User: The target is a putative DNA binding 3-demethylubiquinone-9 3-methyltransferase domain protein from Staphylococcaceae.

Target sequence: MDFQVSPYFLITENADGLKRLYEELFGAKTLYIQRIKDRPTDKQLNIDEKDLSKIDQCVLQFGDIKIMIADDTEGLPITQGNNVSLCITFDHVEETKSVYNQLIDKGSEVLKAFSPEFYTEGYGYVKDPYGISLHLFTKRKD

Starting minibinder: GVRILSAEVKPDPKDEDLGFVYAFVELEDDENDFEFNFSANLNLKTGKISAKGEFENPDDLKRVKKAAEKYLQ

This is the structural model for those sequences.
Amino acid sequence: MDFQVSPYFLITENADGLKRLYEELFGAKTLYIQRIKDRPTDKQLNIDEKDLSKIDQCVLQFGDIKIMIADDTEGLPITQGNNVSLCITFDHVEETKSVYNQLIDKGSEVLKAFSPEFYTEGYGYVKDPYGISLHLFTKRKD
Amino acid sequence: GVRILSAEVKPDPKDEDLGFVYAFVELEDDENDFEFNFSANLNLKTGKISAKGEFENPDDLKRVKKAAEKYLQ
Repeated sequence: MDFQVSPYFLITENADGLKRLYEELFGAKTLYIQRIKDRPTDKQLNIDEKDLSKIDQCVLQFGDIKIMIADDTEGLPITQGNNVSLCITFDHVEETKSVYNQLIDKGSEVLKAFSPEFYTEGYGYVKDPYGISLHLFTKRKD
Repeated sequence: GVRILSAEVKPDPKDEDLGFVYAFVELEDDENDFEFNFSANLNLKTGKISAKGEFENPDDLKRVKKAAEKYLQ
């Protein structure tokens, strides 16, 4: 059985902000984006002008995987948990530390402060401003 | 290339010559391989699709439109 897995991030508001953050910090690339304004005409009735730029579907190349990002256009209740996260591994500690510091500068919550560990030259753990938990590892020498 | 994995057509209840297409699409080229939902306006009399949406490669919108039009023939 062959299948693929893509994390799907449903954002309470400003999914564009999350997309731009990952493009800036991780070099992520938008492969496809559809906004409310791009919907067929049967799905655009009674939409406020301020909502037309909201993301219905964004496919983002993120390292070796694709992630999906969308604004909560249906008004579903969203709860940010702490039991799911991304593990992101950089080749060099300078890269890991740079991304960690930039995430903090842009409003991320520190869950564990950046430091060397016995198993890596540098590790940090944050919750980004959009509620996504990120473990930031440096590749082990092996 | 572009491959249409499935598609559904809905007529416009206000105009029998118009409709809407909802498709699940795979786009594969040298740099990209991903699946996505594609939706667009459809002219039921001509079979032509009018679509928006942004791709990394702008030419892909035309390719997806043509693939969907062919699939619906």

Advisor: All structures and outcomes here are computed predictions, not measurements, and real binding may differ.

User: In round one, do the binder mutations K52S and E56Y undermine what the starting design does well?

Advisor: No, they are predicted to build on it, making this the parent for further mutations. Both sit in a loop. S52 hydrogen-bonds to target D38, where lysine only packed. Y56 gives up a salt bridge to target K29 but still rests against K29 and L31, keeping the backbone bond to L31. Either mutation could be responsible.

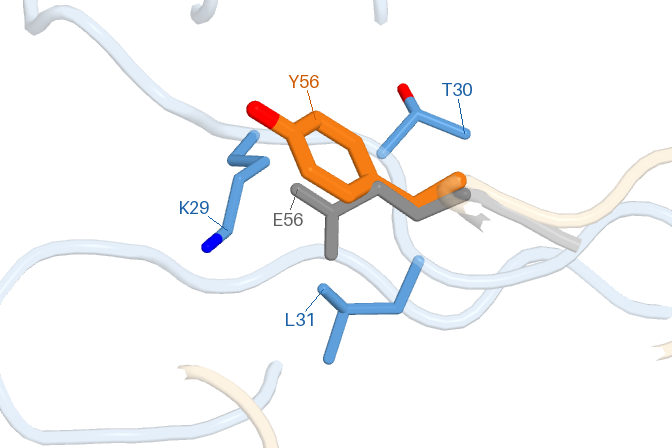
E56Y beside target K29, T30 and L31, with the old side chain gray, the new orange and target residues blue. Each close-up shows one of several predicted models, with close polar atoms joined by dashes; the text goes by what most predictions agree on, which may be fewer bonds.

User: Do E35F, G53V, E54W and K70E make a better or a worse binder?

Advisor: A better one in the prediction, and the new parent. In the loop, V53 nestles against target Y32, Q34 and D38, where glycine offered little. W54 trades a salt bridge with target R35 for packing against T30 and Y32. Strand residue F35 only grazes the target and helix residue E70 makes no lasting contact, so added nonpolar packing from the loop is the likeliest explanation.

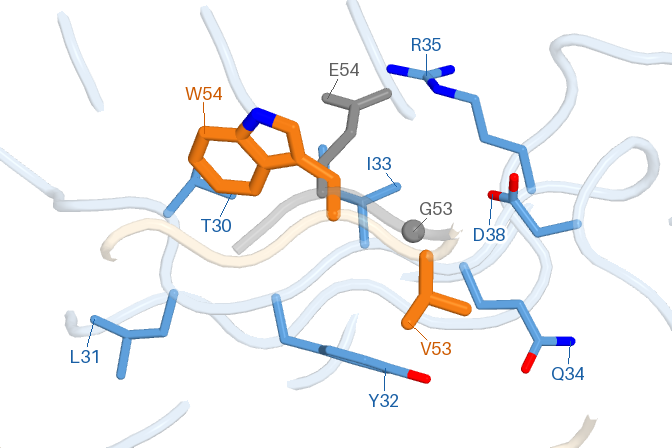
E54W and G53V with target T30, Y32, Q34, R35 and D38.

User: Tighter or looser binding after A40Y, N41Y, S52R and Y56T?

Advisor: Far looser, as modelled, so the parent stays. Its N41, on strand three, hydrogen-bonds to target T41, and its S52 to target D38. Bulky replacements may disrupt both, but the variant cannot be placed reliably enough to tell.

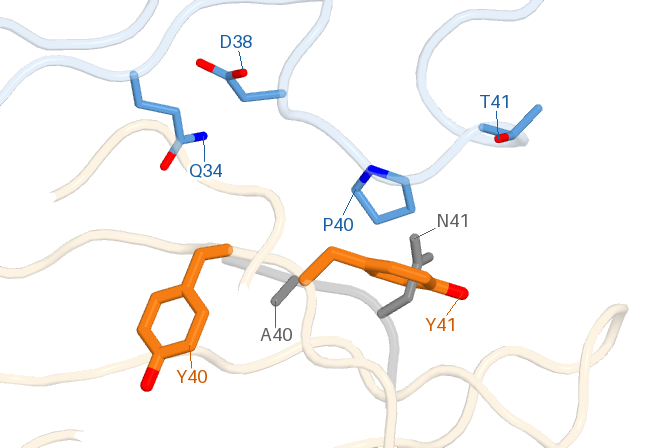
N41Y and A40Y with target Q34, D38, P40 and T41.

User: Do D33S, F36N and S39N, all on strand three, undermine the parent?

Advisor: Yes, the predicted damage is large. N36 still meets target Y32, but without an aromatic ring, and N39 loses serine's hydrogen bond to target Q34. New hydrogen bonds to target K66, including one from the S33 backbone, apparently cannot compensate.

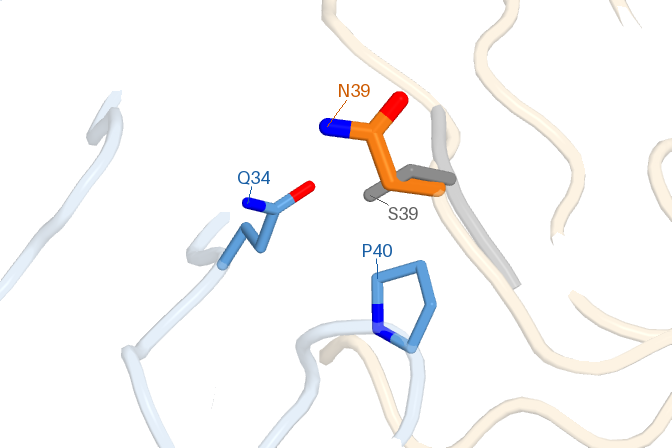
S39N with target Q34 and P40.

User: Is the binder better or worse with F34D, F36W, F38L and A40L?

Advisor: Much worse by prediction, with no dependable binding arrangement. The parent's F34, on strand three, lies among target L31, Y32, V59 and K66. Putting a charge into that largely nonpolar patch is plausibly costly, though the other mutations may contribute.

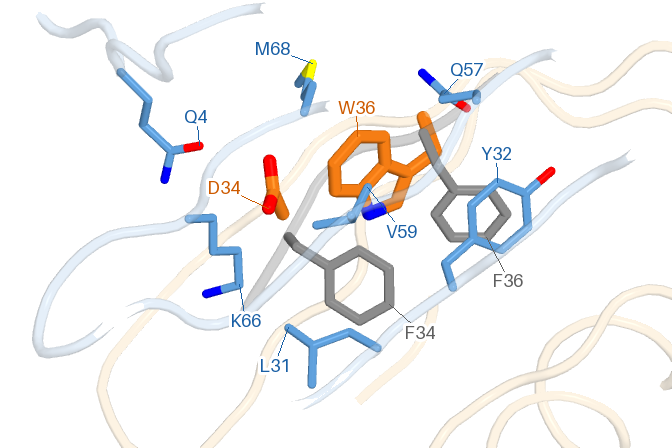
F34D and F36W with target L31, Y32, V59 and K66.

User: Tighter or looser after F20I, F35Y, F36Y and A40L?

Advisor: Far looser binding is expected. In the parent, F20 on strand two covers target P40 and D42, while F36 meets target Y32. Altering those rings may spoil the fit, but the variant's own contacts are too uncertain to read.

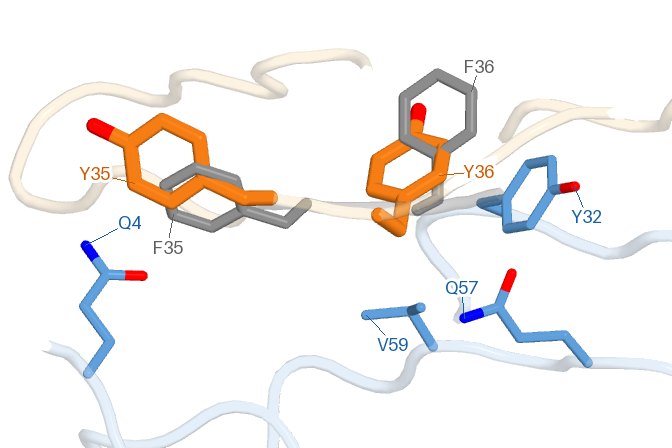
F36Y and F35Y with target Q4, Y32, Q57 and V59.

User: Does a round of F35I, F36M and W54V undercut the parent?

Advisor: Yes, it is predicted to do worse. M36 still touches target Y32, and V54 keeps the backbone bond to target I33 but no longer reaches T30 or Y32. Removing three aromatic side chains probably thins the packing.

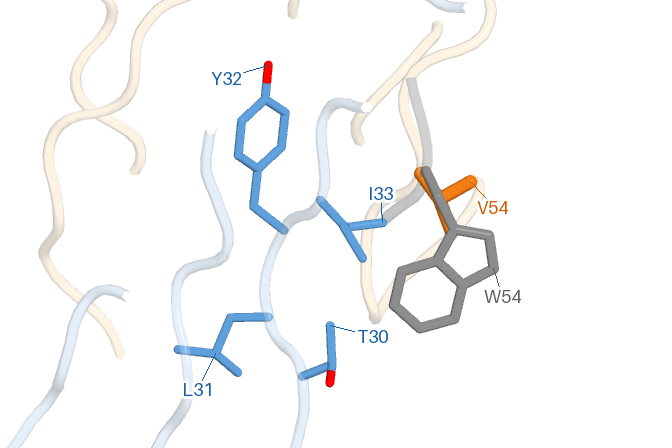
W54V with target T30, L31, Y32 and I33.

User: Better or worse with F20Y and W54T?

Advisor: Neither; the prediction stays comparable, and the parent is kept. Y20 adds contact with target T41, while T54 loses target T30 and Y32. A gain and a loss may be cancelling.

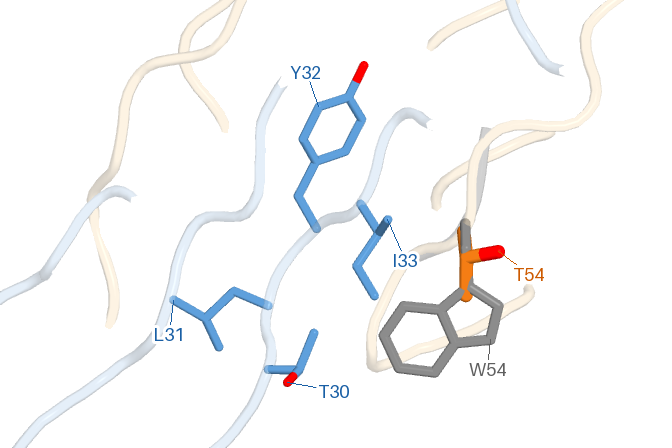
W54T with target T30, L31, Y32 and I33.

User: Tighter or looser after V53P and W54E?

Advisor: Looser, as computed. P53 loses valine's contact with target D38. E54 retains the backbone bond to target I33 but none of tryptophan's packing, suggesting that this loop needs its side chains as well as its backbone.

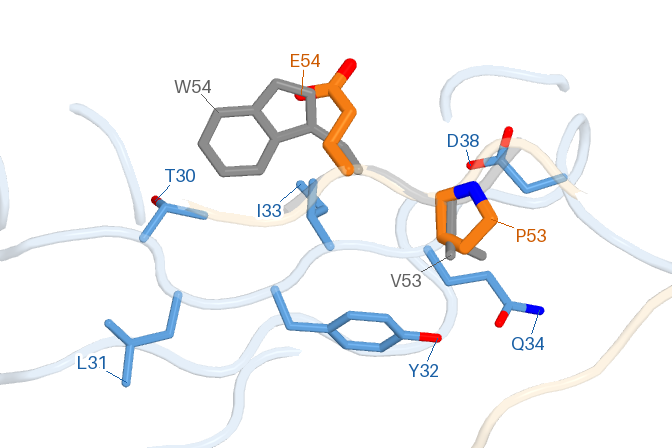
V53P and W54E with target T30, Y32, I33, Q34 and D38.

User: Does W54E undermine the parent when combined with F20Y and N41D?

Advisor: No, it is predicted to keep pace, without replacing the parent. E54 again sheds packing, while Y20 holds target P40 and D42. D41 preserves both hydrogen bonds to target T41 and adds packing there. Those mutations, or keeping V53, may offset the loss.

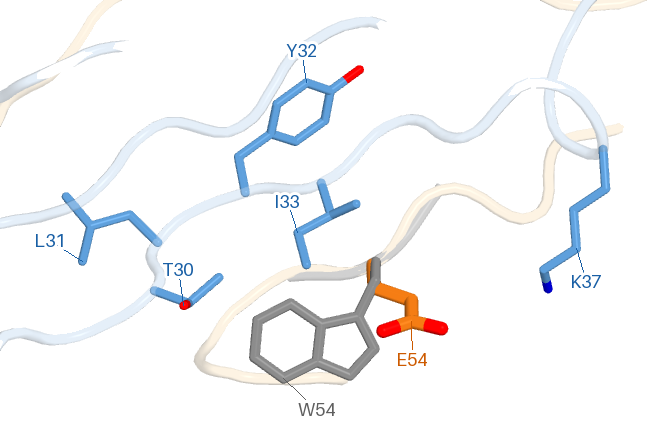
W54E with target T30, Y32, I33 and K37.

User: Do F38M, A40W and N41Q give a better or a worse binder?

Advisor: A worse one, as modelled. M38 only brushes the target, and W40 gains a hydrogen bond to target Q34. However, Q41 loses both bonds to target T41, and binder Y22 lets go of target P40 and D42. The larger residues may push this end of the interface apart.

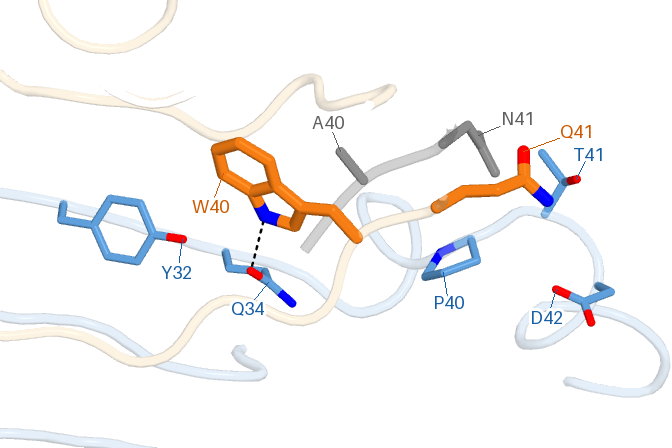
N41Q and A40W with target Q34, P40, T41 and D42.

User: Tighter or looser after N37I, A40V, N41M and V53L?

Advisor: Much looser in the prediction, which yields no trustworthy complex. The parent's N37, on strand three, makes backbone bonds to target Y32 and Q57. Disturbing these could matter, as could methionine's inability to reproduce N41's hydrogen bonds, but no single cause is isolated.

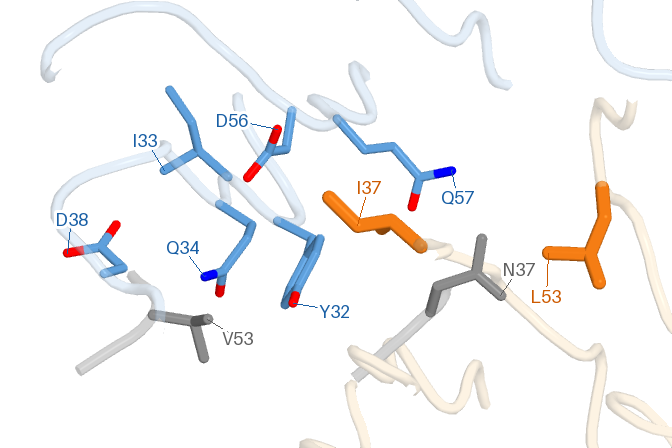
N37I and V53L with target Y32, Q34, D38 and Q57.

User: Do F20Y, D60S and K62E undermine the parent's strengths?

Advisor: No, they are predicted to build on them, and this becomes the parent. Y20 keeps target P40 and D42 and adds T41. Helix positions 60 and 62 make no stable target contact before or after. That points toward Y20, though indirect help from the helix remains possible.

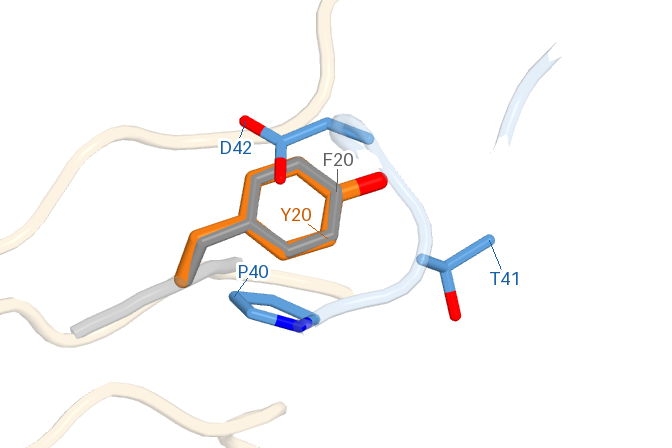
F20Y with target P40, T41 and D42.

User: Better or worse after a round of Y22N and S52N?

Advisor: Worse, by prediction. Y22, on strand two, lies against target P40 and K43 and hydrogen-bonds to D42; the shorter N22 keeps none of this. N52 also loses serine's bond to target D38, so both mutations may cost something.

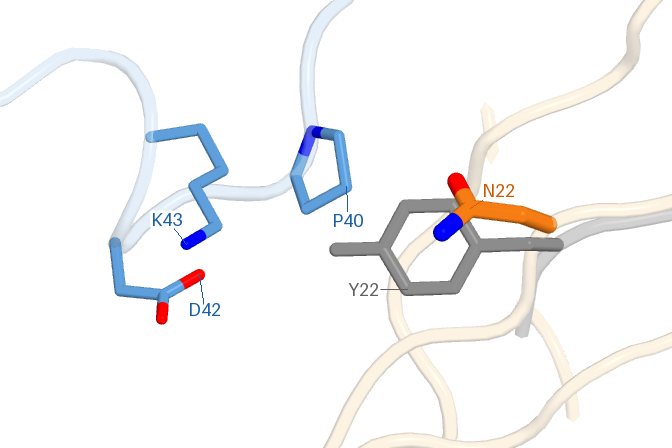
Y22N with target P40, D42 and K43.

User: Tighter or looser with S39W and V53M?

Advisor: Neither, really: predicted binding is similar, and the parent stays. W39 loses the hydrogen bond to target Q34 but still contacts P40, so that bond seems dispensable here. M53 touches the same target residues as valine.

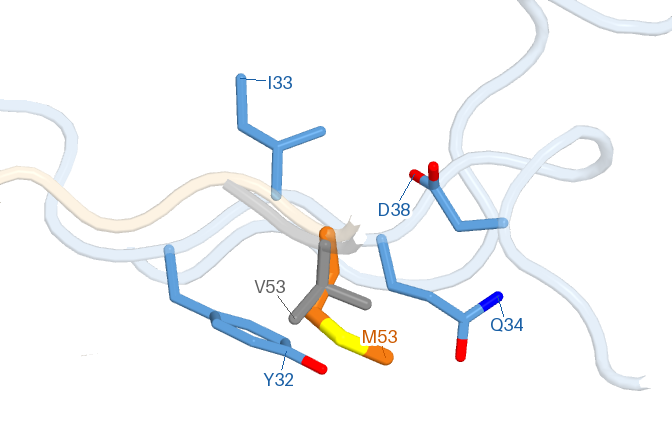
V53M with target Y32, I33, Q34 and D38.

User: Do N32W, F36I, W54V and F55K undermine the parent?

Advisor: Yes, severely, according to a prediction that cannot settle where the binder sits. The parent's N32 touches target L31, while its F36, W54 and F55 gather around target Y32. Stripping those rings together probably dismantles the cluster.

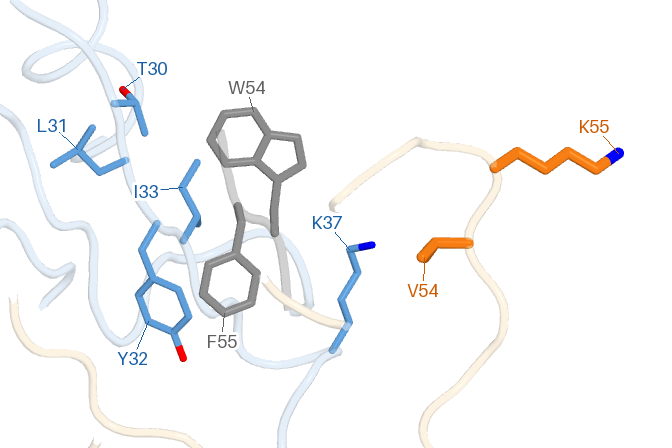
W54V and F55K, overlaid on the parent's pose, with target T30, Y32, I33 and K37.

User: Which design is best overall?

Advisor: The one from round thirteen, carrying F20Y, E35F, K52S, G53V, E54W, E56Y, D60S, K62E and K70E. It is predicted to be far better than the start, with a confidently modelled interface.

Final sequence: GVRILSAEVKPDPKDEDLGYVYAFVELEDDENDFFFNFSANLNLKTGKISASVWFYNPDSLERVKKAAEEYLQ

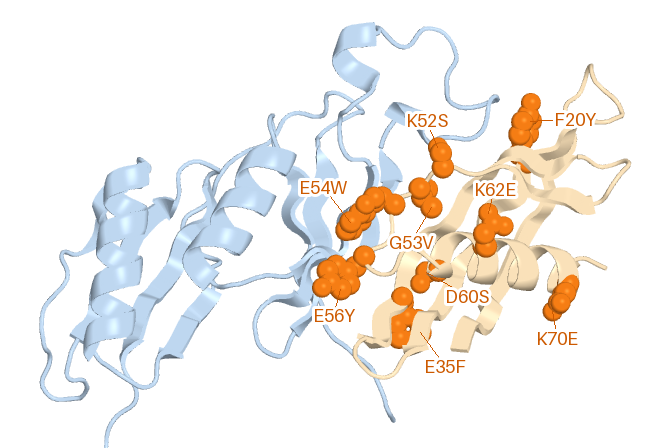
The final complex, with the target pale blue, the binder pale orange and side chains that differ from the start as orange spheres.

User: What does this target want from a binder?

Advisor: The predictions favor nonpolar, mostly aromatic packing around target Y32, supplied by binder F34, F36, W54 and F55, with valine or perhaps methionine at 53. Backbone hydrogen bonds align that surface: binder 54 and 56 pair with target I33 and L31, and binder 37 with target Y32 and Q57.

Along target P40 to K43, they favor tyrosines at binder 20 and 22 and a short hydrogen-bonding residue, asparagine or aspartate, at 41. Serine at binder 52 suits target D38.

They disfavor stripping rings from the aromatic cluster, charging position 34, shortening 22 or crowding 40 and 41. Since every round combines mutations, these preferences for individual positions remain inferences.